Fitting an antibody to the HTH HARE-type domain of RNA polymerase subunit delta

A helix-borne tyrosine marks this site, with aliphatic side chains to one side and a polar stretch leading into a strand to the other. The target is the HTH HARE-type domain of the probable DNA-directed RNA polymerase subunit delta from Macrococcus caseolyticus.

Target sequence: NSFIDLAYMALSEKGKEVNLYELIDEFKAIGNYSDEEVETRVVQFYTDLNTDGRFLSTGEYMWGLRDW

Starting antibody Fv: VH: QVQLVESGGGVVRPGRSLRLSCAASGFTFSEYWMNWVRQAPGKGLEWVAYIDPQSYNIYYRDSVKGRFTISRDDSKNTLYLQMNSLRTEDTAVYYCAREALIVGPGLKISTALDVWGLGTTVTVSS VL: DIVMTQSPLSLSVTPGEPASISCRSSQSLLDYYGANLLDWYLQKPGHSPQLLIYLASERFSGVPDRFSGSGSGTEYTLKISRVEAEDVGVYYCMQTFKEPYTFGQGTKLEIK

Co-folded model of the target and the binder:
Amino acid sequence: NSFIDLAYMALSEKGKEVNLYELIDEFKAIGNYSDEEVETRVVQFYTDLNTDGRFLSTGEYMWGLRDW
Amino acid sequence: QVQLVESGGGVVRPGRSLRLSCAASGFTFSEYWMNWVRQAPGKGLEWVAYIDPQSYNIYYRDSVKGRFTISRDDSKNTLYLQMNSLRTEDTAVYYCAREALIVGPGLKISTALDVWGLGTTVTVSS
Amino acid sequence: DIVMTQSPLSLSVTPGEPASISCRSSQSLLDYYGANLLDWYLQKPGHSPQLLIYLASERFSGVPDRFSGSGSGTEYTLKISRVEAEDVGVYYCMQTFKEPYTFGQGTKLEIK
């Protein structure tokens, strides 16, 4: 249920790199989060993306899975 | 308390190498994208390169690509710039800078260089 | 590469008077999601640069409210409503829309 676990599931399902905004849009839809709730969590989510070994940045706010 | 301190600058002849270091303290270095920015004497700022926390996403300005290598050692909280085949046009003060995610109204997102080091001077002259 | 053009390159301002600096980009810095990916930095004499404005119009922490940014697309402006002695230095705009990241040439602000 955390944003980082939702991101892993979303990327696994899509099978391709995804823009950070698209990941956030999926979280808002799945969890019914307001923009305000997302604003308080997005910096930590970004930190998690950058430190979790399952993910790699491909530049310009694009994210994918290391195993690809 | 957040601080970046560069070192390793000096005076060298063209064609030689230098390795710059940037020591980070007061924050969790391993969480941040890091950048090098340089400034030639009397001139403006020029972005050089960045590196992400996992050293996977690395980008260089064209004029240094193939000659400079950005790297990091998170266990030492240190960013590096290995500068080979130095040219007179590489003469500059070199700054390291921390890149942070910035969020604005309407959930607009960008990054910015929110912490800068003190700079280290590199002079390449014959 | 995205070319960033500032004007003026130098200005001299009487203390207490306003100042305005423009920055133009060779292509739009507005991303698909409506963010203007332009930042403003100040380099005071003898110091390293410091962040002033991000997302074209948002003040960074600790920046006085006499600084304001505006603009969209290819044209951006930094304004200082009442210039103070501590505002002396060189102002740079910078885009982070596309690598390589690029700065404007800088605008030197001096006090008369």

All structures here are predicted, and each effect reflects a computed assessment of the interface, not a measurement. Numbering is sequential along each chain. Antibody residues are labelled heavy or light; the rest belong to the target.

Initially, CDR-H3 covers that tyrosine, Y46, along with L20, Y21, V38, V42 and V43. CDR-H1 and CDR-H2 meet N50 and the strand beginning at F55, while light Y33 rests against N19 and Y21.

Round 1 tries heavy W33L + heavy Q54D + light E99Y, and predicted affinity falls sharply. Heavy W33 hydrogen-bonds to Y46 and N50, which a leucine side chain cannot do. Heavy D54 forms a salt bridge with R66 but gives up the bond to the F55 backbone. Removing the light-chain charge near E60 evidently does not compensate.

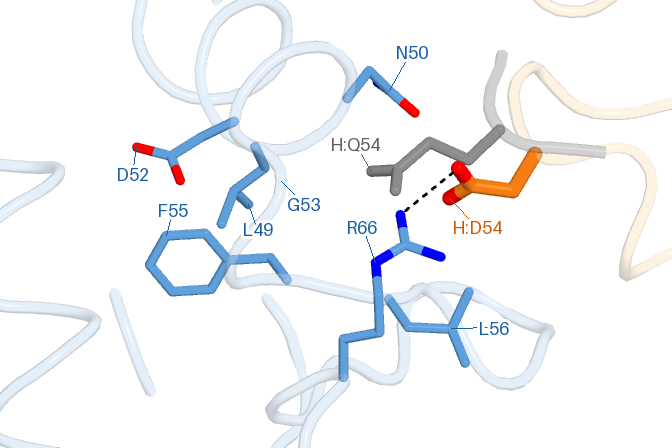
Heavy Q54D near target F55, L56 and R66, with the old side chain gray, the new one orange and target residues blue. Dashes in these pictures mark polar contacts in a single prediction; the text counts only contacts that most of the models share.

With heavy E31L + heavy P105N in round 2, the modelled interface deteriorates. Leucine touches T47 and T51 just as glutamate does, and heavy position 105 still only grazes E39. The cost may lie nearby, where heavy W33 and heavy P53 lose contacts with N50.

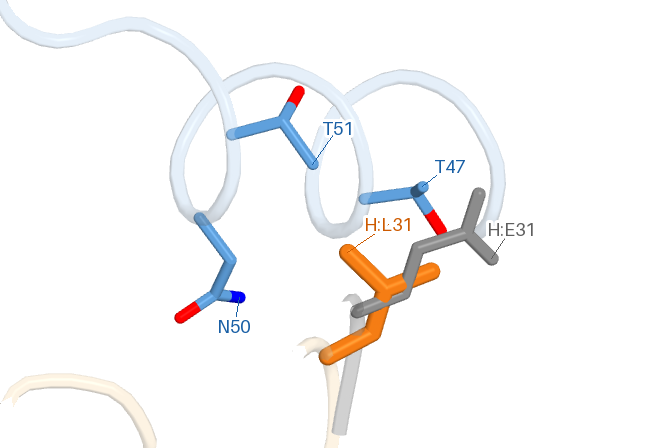
Heavy E31L beside target T47, N50 and T51.

Round 3, heavy Q54E + heavy T111F, is predicted to be neutral. Glutamate trades the F55 backbone bond for a salt bridge with R66. Phenylalanine lies against Y46, E60 and Y61, but heavy L101 slips off V42 and V43. Gains and losses plausibly cancel, and neither substitution is kept.

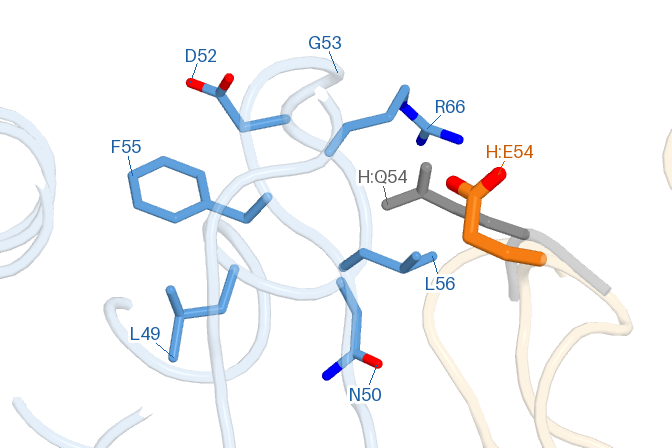
Heavy Q54E with target F55, L56 and R66.

In round 4, heavy E31H + heavy Y50N comes out behind in the prediction. Heavy H31 keeps the threonine contacts and adds a backbone bond to N50, while heavy N50 scarcely reaches E60. The lost hydrogen bond between heavy W33 and target N50 may contribute.

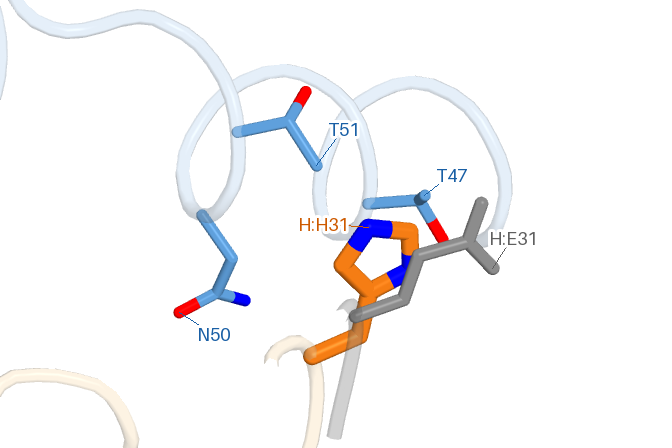
Heavy E31H next to target T47, N50 and T51.

Round 5 brings heavy Y56E + heavy L101F, and predicted affinity decreases greatly. Locally both look reasonable: glutamate stays on L56 and pairs with R66, and phenylalanine adds L20 to the leucine's contacts. Heavy T111 loses its backbone bond to Y61, but the contacts do not explain so large a drop.

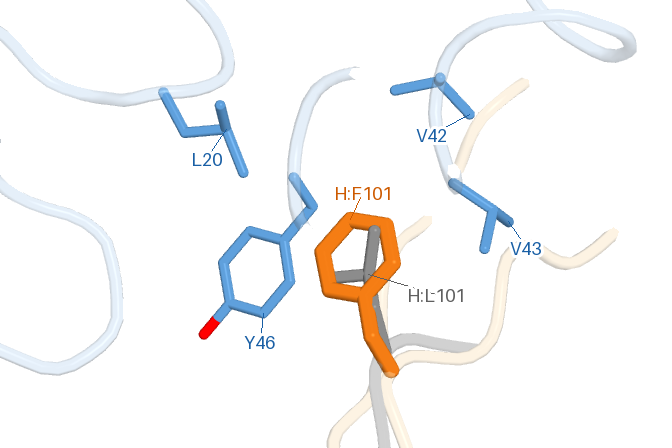
Heavy L101F among target L20, V42, V43 and Y46.

Heavy Y50H + heavy L107N + light Y33N, in round 6, is predicted to be strongly deleterious. Heavy L107 lies on V38 and E39; asparagine leaves E39 and hydrogen-bonds to K28 and the D35 backbone. Light N33 no longer reaches N19, and heavy H50 only brushes E60. The new polar bonds seem a poor exchange for the surface that leucine and tyrosine cover.

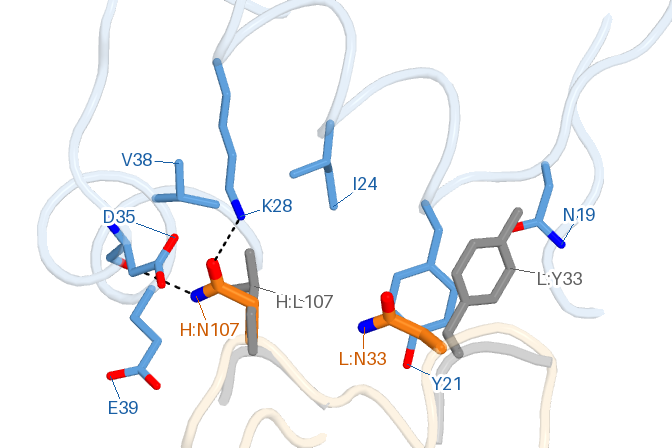
Heavy L107N and light Y33N with target N19, Y21, K28, D35, V38 and E39.

Round 7 tests heavy W33H + heavy P53S, leaving predicted affinity essentially unchanged. Histidine preserves the hydrogen bond to Y46 but not to N50, while serine picks up the N50 backbone. A smaller hydrogen-bonding ring appears tolerable in this company. The starting design remains the running best.

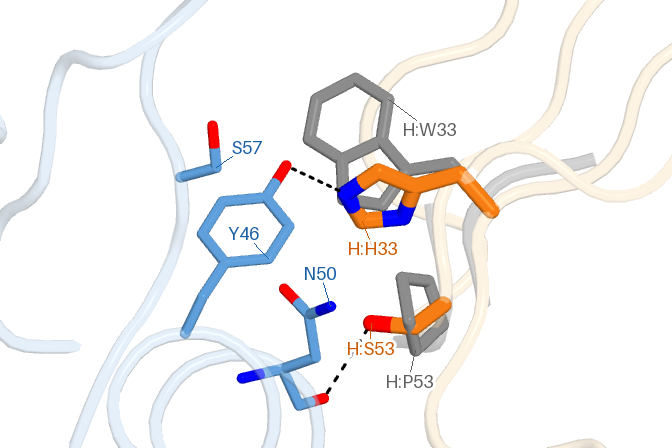
Heavy W33H and heavy P53S facing target Y46, N50 and S57.

Round 8 combines heavy Y56E + heavy N57V + heavy I109V, and predicted affinity falls. Heavy V109 keeps the backbone bond to Y21 but, being shorter, loses L20. Heavy V57 touches S57 without the former hydrogen bond. Heavy E56 again pairs with R66, while heavy Q54 lets go of the F55 backbone. Any of these losses could matter.

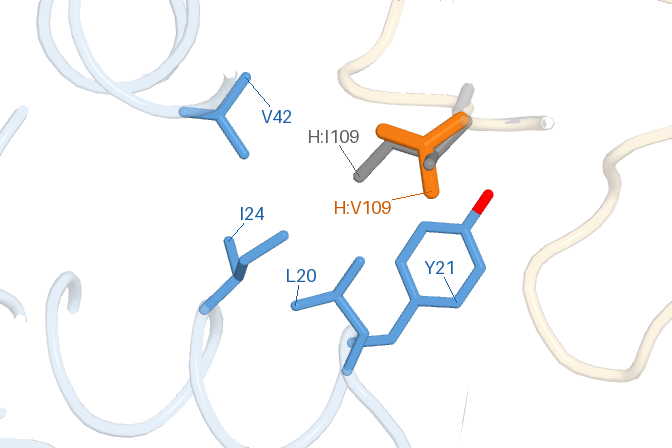
Heavy I109V near target L20, Y21, I24 and V42.

Round 9 pairs heavy N57V + heavy I109F, and predicted affinity rises. Phenylalanine retains L20 and Y21 and extends to I24 and V42, probably filling this hydrophobic patch better than isoleucine. Heavy V57 now lies along S57, T58 and G59. Neither substitution is tested alone, and both pass into the new running best.

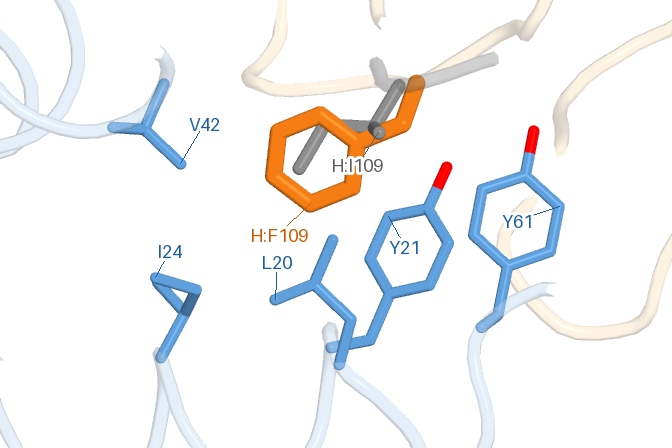
Heavy I109F among target L20, Y21, I24, V42 and Y61.

In round 10, heavy E31T + heavy V57N + heavy L101F comes out level in the prediction and is not kept. Threonine preserves the T47 and T51 contacts. Heavy F101 adds V42, V43 and Y61, but the restored asparagine exchanges strand packing for a bond to the S57 backbone, and heavy F109 loses I24. These effects may offset one another.

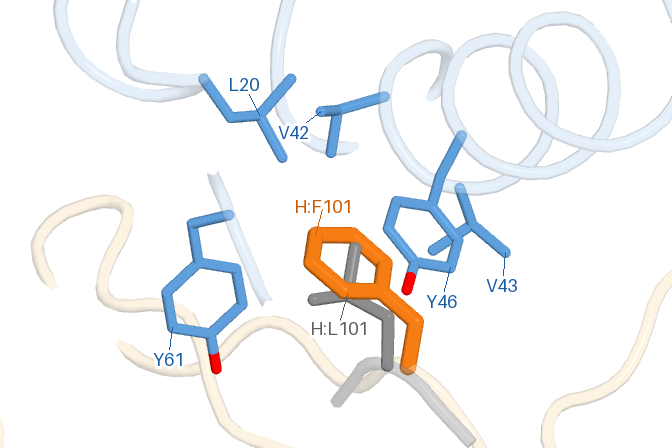
Heavy L101F with target L20, V42, V43, Y46 and Y61.

With heavy F109W + heavy T111E + light Y101R in round 11, the modelled interface deteriorates. Tryptophan reaches the same residues as phenylalanine despite its bulk. Light R101 turns a hydrogen bond with E60 into a salt bridge, but heavy E111, though bonded to Y46, puts a negative charge beside that same glutamate. Repulsion or crowding could be responsible.

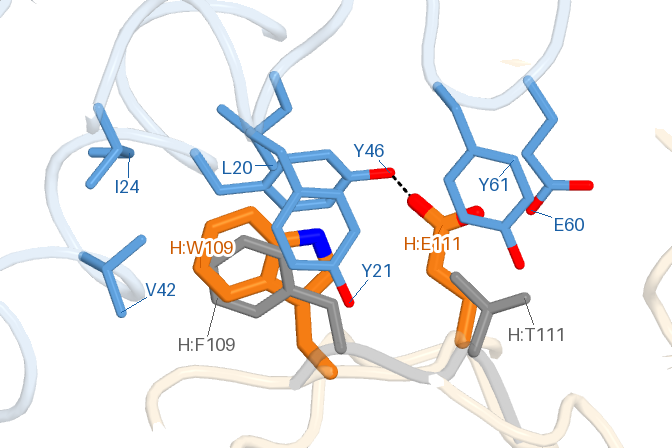
Heavy F109W and heavy T111E beside target L20, Y21, Y46, E60 and Y61.

Round 12 introduces heavy W33T + heavy T111V, and predicted affinity decreases steeply. Valine keeps the backbone bond to Y61, but heavy T33 loses the tryptophan's bond to N50 and its contact with S57. Together with rounds 1 and 7, this suggests that heavy position 33 needs a ring with both reach and hydrogen-bonding ability.

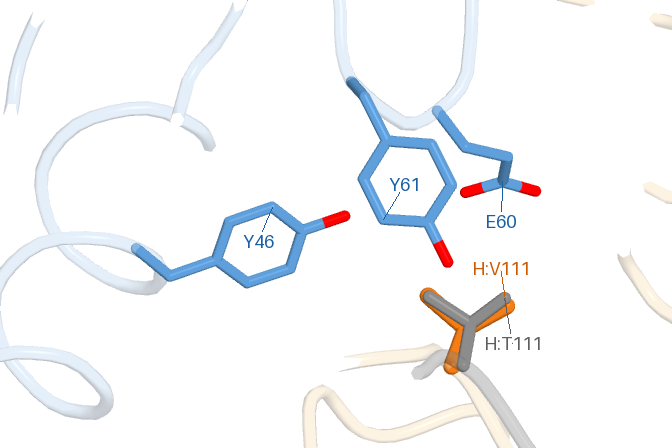
Heavy T111V near target Y46, E60 and Y61.

Round 13 tries heavy Q54K + heavy L101F, and the modelled interface improves. Lysine gives up the bond to R66 and engages the backbone of L49 and D52 as well as F55. Carbonyls exposed at the end of a helix suit an ammonium group, which may explain why the acidic replacements brought no gain. Heavy F101 spreads from L20 and Y46 onto V42, V43 and Y61. Given its mixed history, lysine is the likelier contributor, though not isolated. Both join the running best.

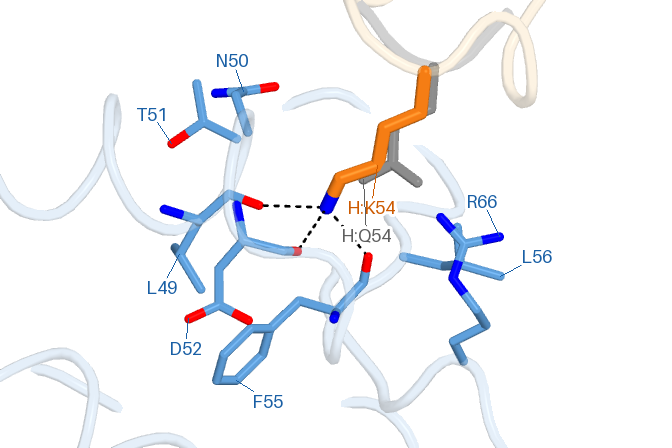
Heavy Q54K with target L49, N50, T51, D52, F55 and R66.

Heavy P53Y + heavy L107K + light Y33A, in round 14, comes out far behind in the prediction. The replaced residues contact N50, the D35, V38 and E39 surface, and N19 and Y21, respectively. The variant cannot be placed reliably on the target, so added bulk, added charge and the missing ring all remain suspects.

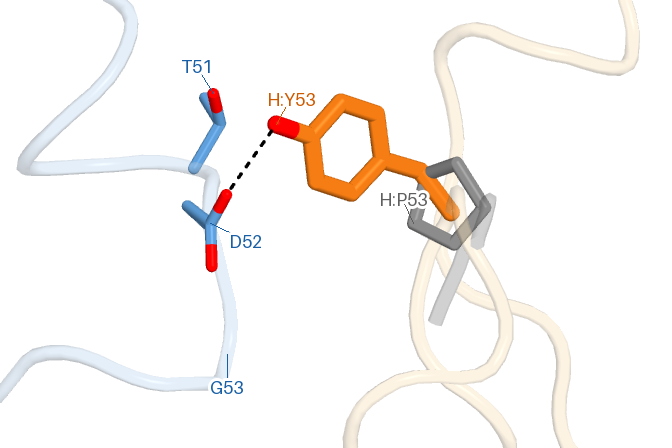
Heavy P53Y near target T51, D52 and G53, with the old binder overlaid on the new pose.

Round 15, heavy L107E + heavy F109Y + heavy S110I, is predicted to be highly deleterious. No trustworthy binding geometry emerges. Judging from the old contacts, glutamate would face acidic D35 and E39, and tyrosine would bring a hydroxyl into the hydrophobic patch. Heavy S110 has only marginal contact with Y61 to lose.

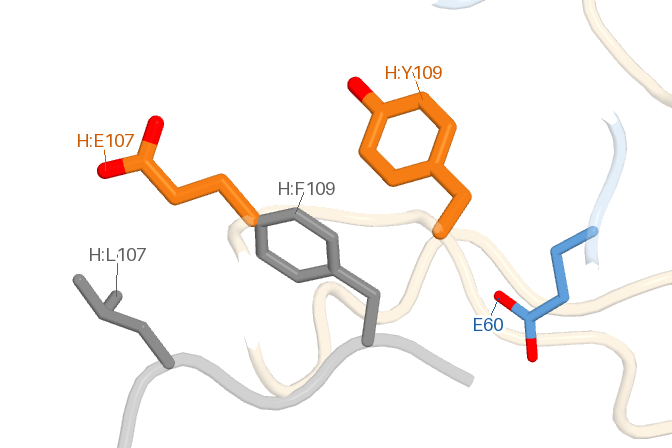
Heavy F109Y and heavy L107E with target E60, the old binder superimposed on the new pose.

Round 16 makes heavy E31H + heavy F101V, and predicted affinity falls a long way. The pose is again uncertain. Valine probably cannot span the surface that heavy F101 covers across L20, V42, V43, Y46 and Y61, although heavy H31 also features in the round 4 decline.

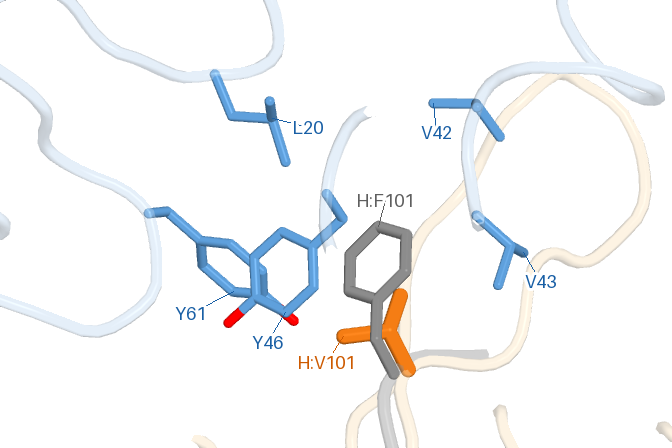
Heavy F101V among target L20, V42, V43, Y46 and Y61.

After heavy Y56M + heavy S110M in round 17, predicted affinity decreases. Heavy M56 still touches L56, and heavy M110 gains a backbone bond to Y61. The cause is unclear but may be indirect, since heavy F109 loses packing against Y61, heavy V57 against T58 and light Y33 against N19.

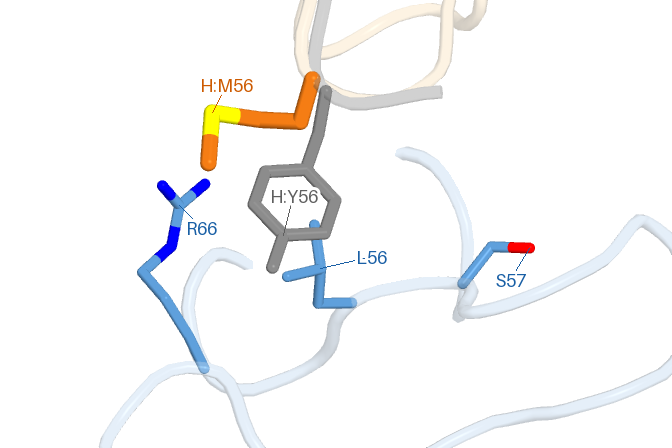
Heavy Y56M beside target L56, S57 and R66.

After heavy Y56D + light L29V + light K98R in round 18, predicted affinity increases slightly. Aspartate keeps L56 and forms a salt bridge with R66, perhaps easing that arginine's proximity to heavy K54. Glutamate makes the same bridge in rounds 5 and 8, which lack the lysine and lose ground, so the bridge alone guarantees nothing. Neither light-chain position makes a stable target contact. All three substitutions are kept.

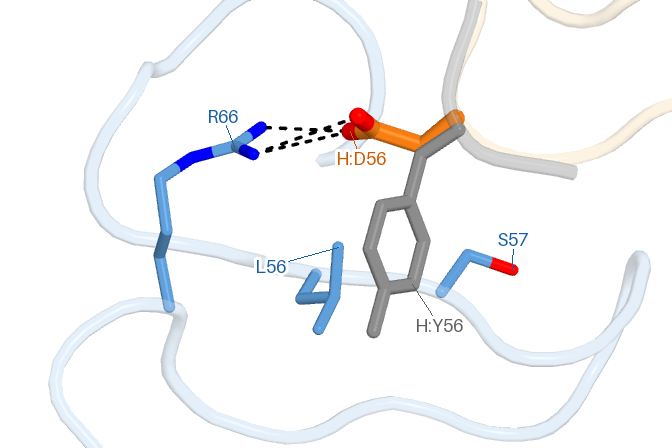
Heavy Y56D beside target L56, S57 and R66.

This design is the overall best, far ahead of the start in the prediction and with a confidently modelled interface. It carries heavy Q54K + heavy Y56D + heavy N57V + heavy L101F + heavy I109F + light L29V + light K98R.

Final sequence: VH: QVQLVESGGGVVRPGRSLRLSCAASGFTFSEYWMNWVRQAPGKGLEWVAYIDPKSDVIYYRDSVKGRFTISRDDSKNTLYLQMNSLRTEDTAVYYCAREAFIVGPGLKFSTALDVWGLGTTVTVSS VL: DIVMTQSPLSLSVTPGEPASISCRSSQSVLDYYGANLLDWYLQKPGHSPQLLIYLASERFSGVPDRFSGSGSGTEYTLKISRVEAEDVGVYYCMQTFREPYTFGQGTKLEIK

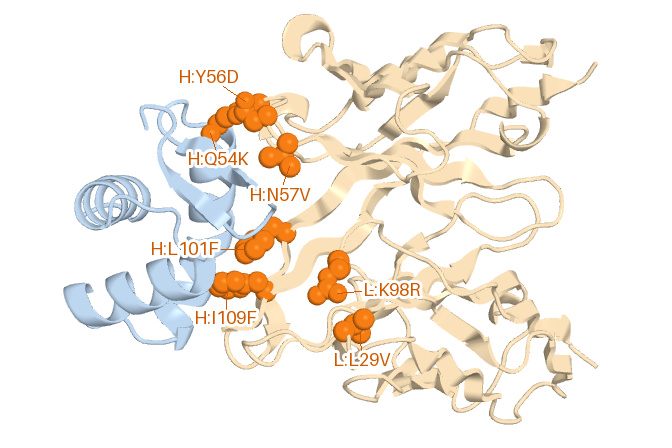
The final complex, with the target pale blue, the binder pale orange and side chains that differ from the start as orange spheres.

Because substitutions always come in groups, the preferences at single positions are inferences. The predictions favor a hydrophobic CDR-H3 over the target's helices: phenylalanine at heavy 101 against Y46 and its aliphatic neighbors, phenylalanine at heavy 109 against L20, Y21, I24 and V42, and leucine at heavy 107 on V38 and E39, with light Y33 also covering Y21. On the polar side, they favor a hydrogen-bonding ring at heavy 33, lysine at heavy 54 for the backbone carbonyls, valine at heavy 57 along the strand and, more tentatively, aspartate at heavy 56 beside R66. They disfavor designs with polar or charged residues at heavy 107, no ring at heavy 33 or light 33, valine at heavy 101 or 109, anything larger than phenylalanine at heavy 109, or extra negative charge beside target E60.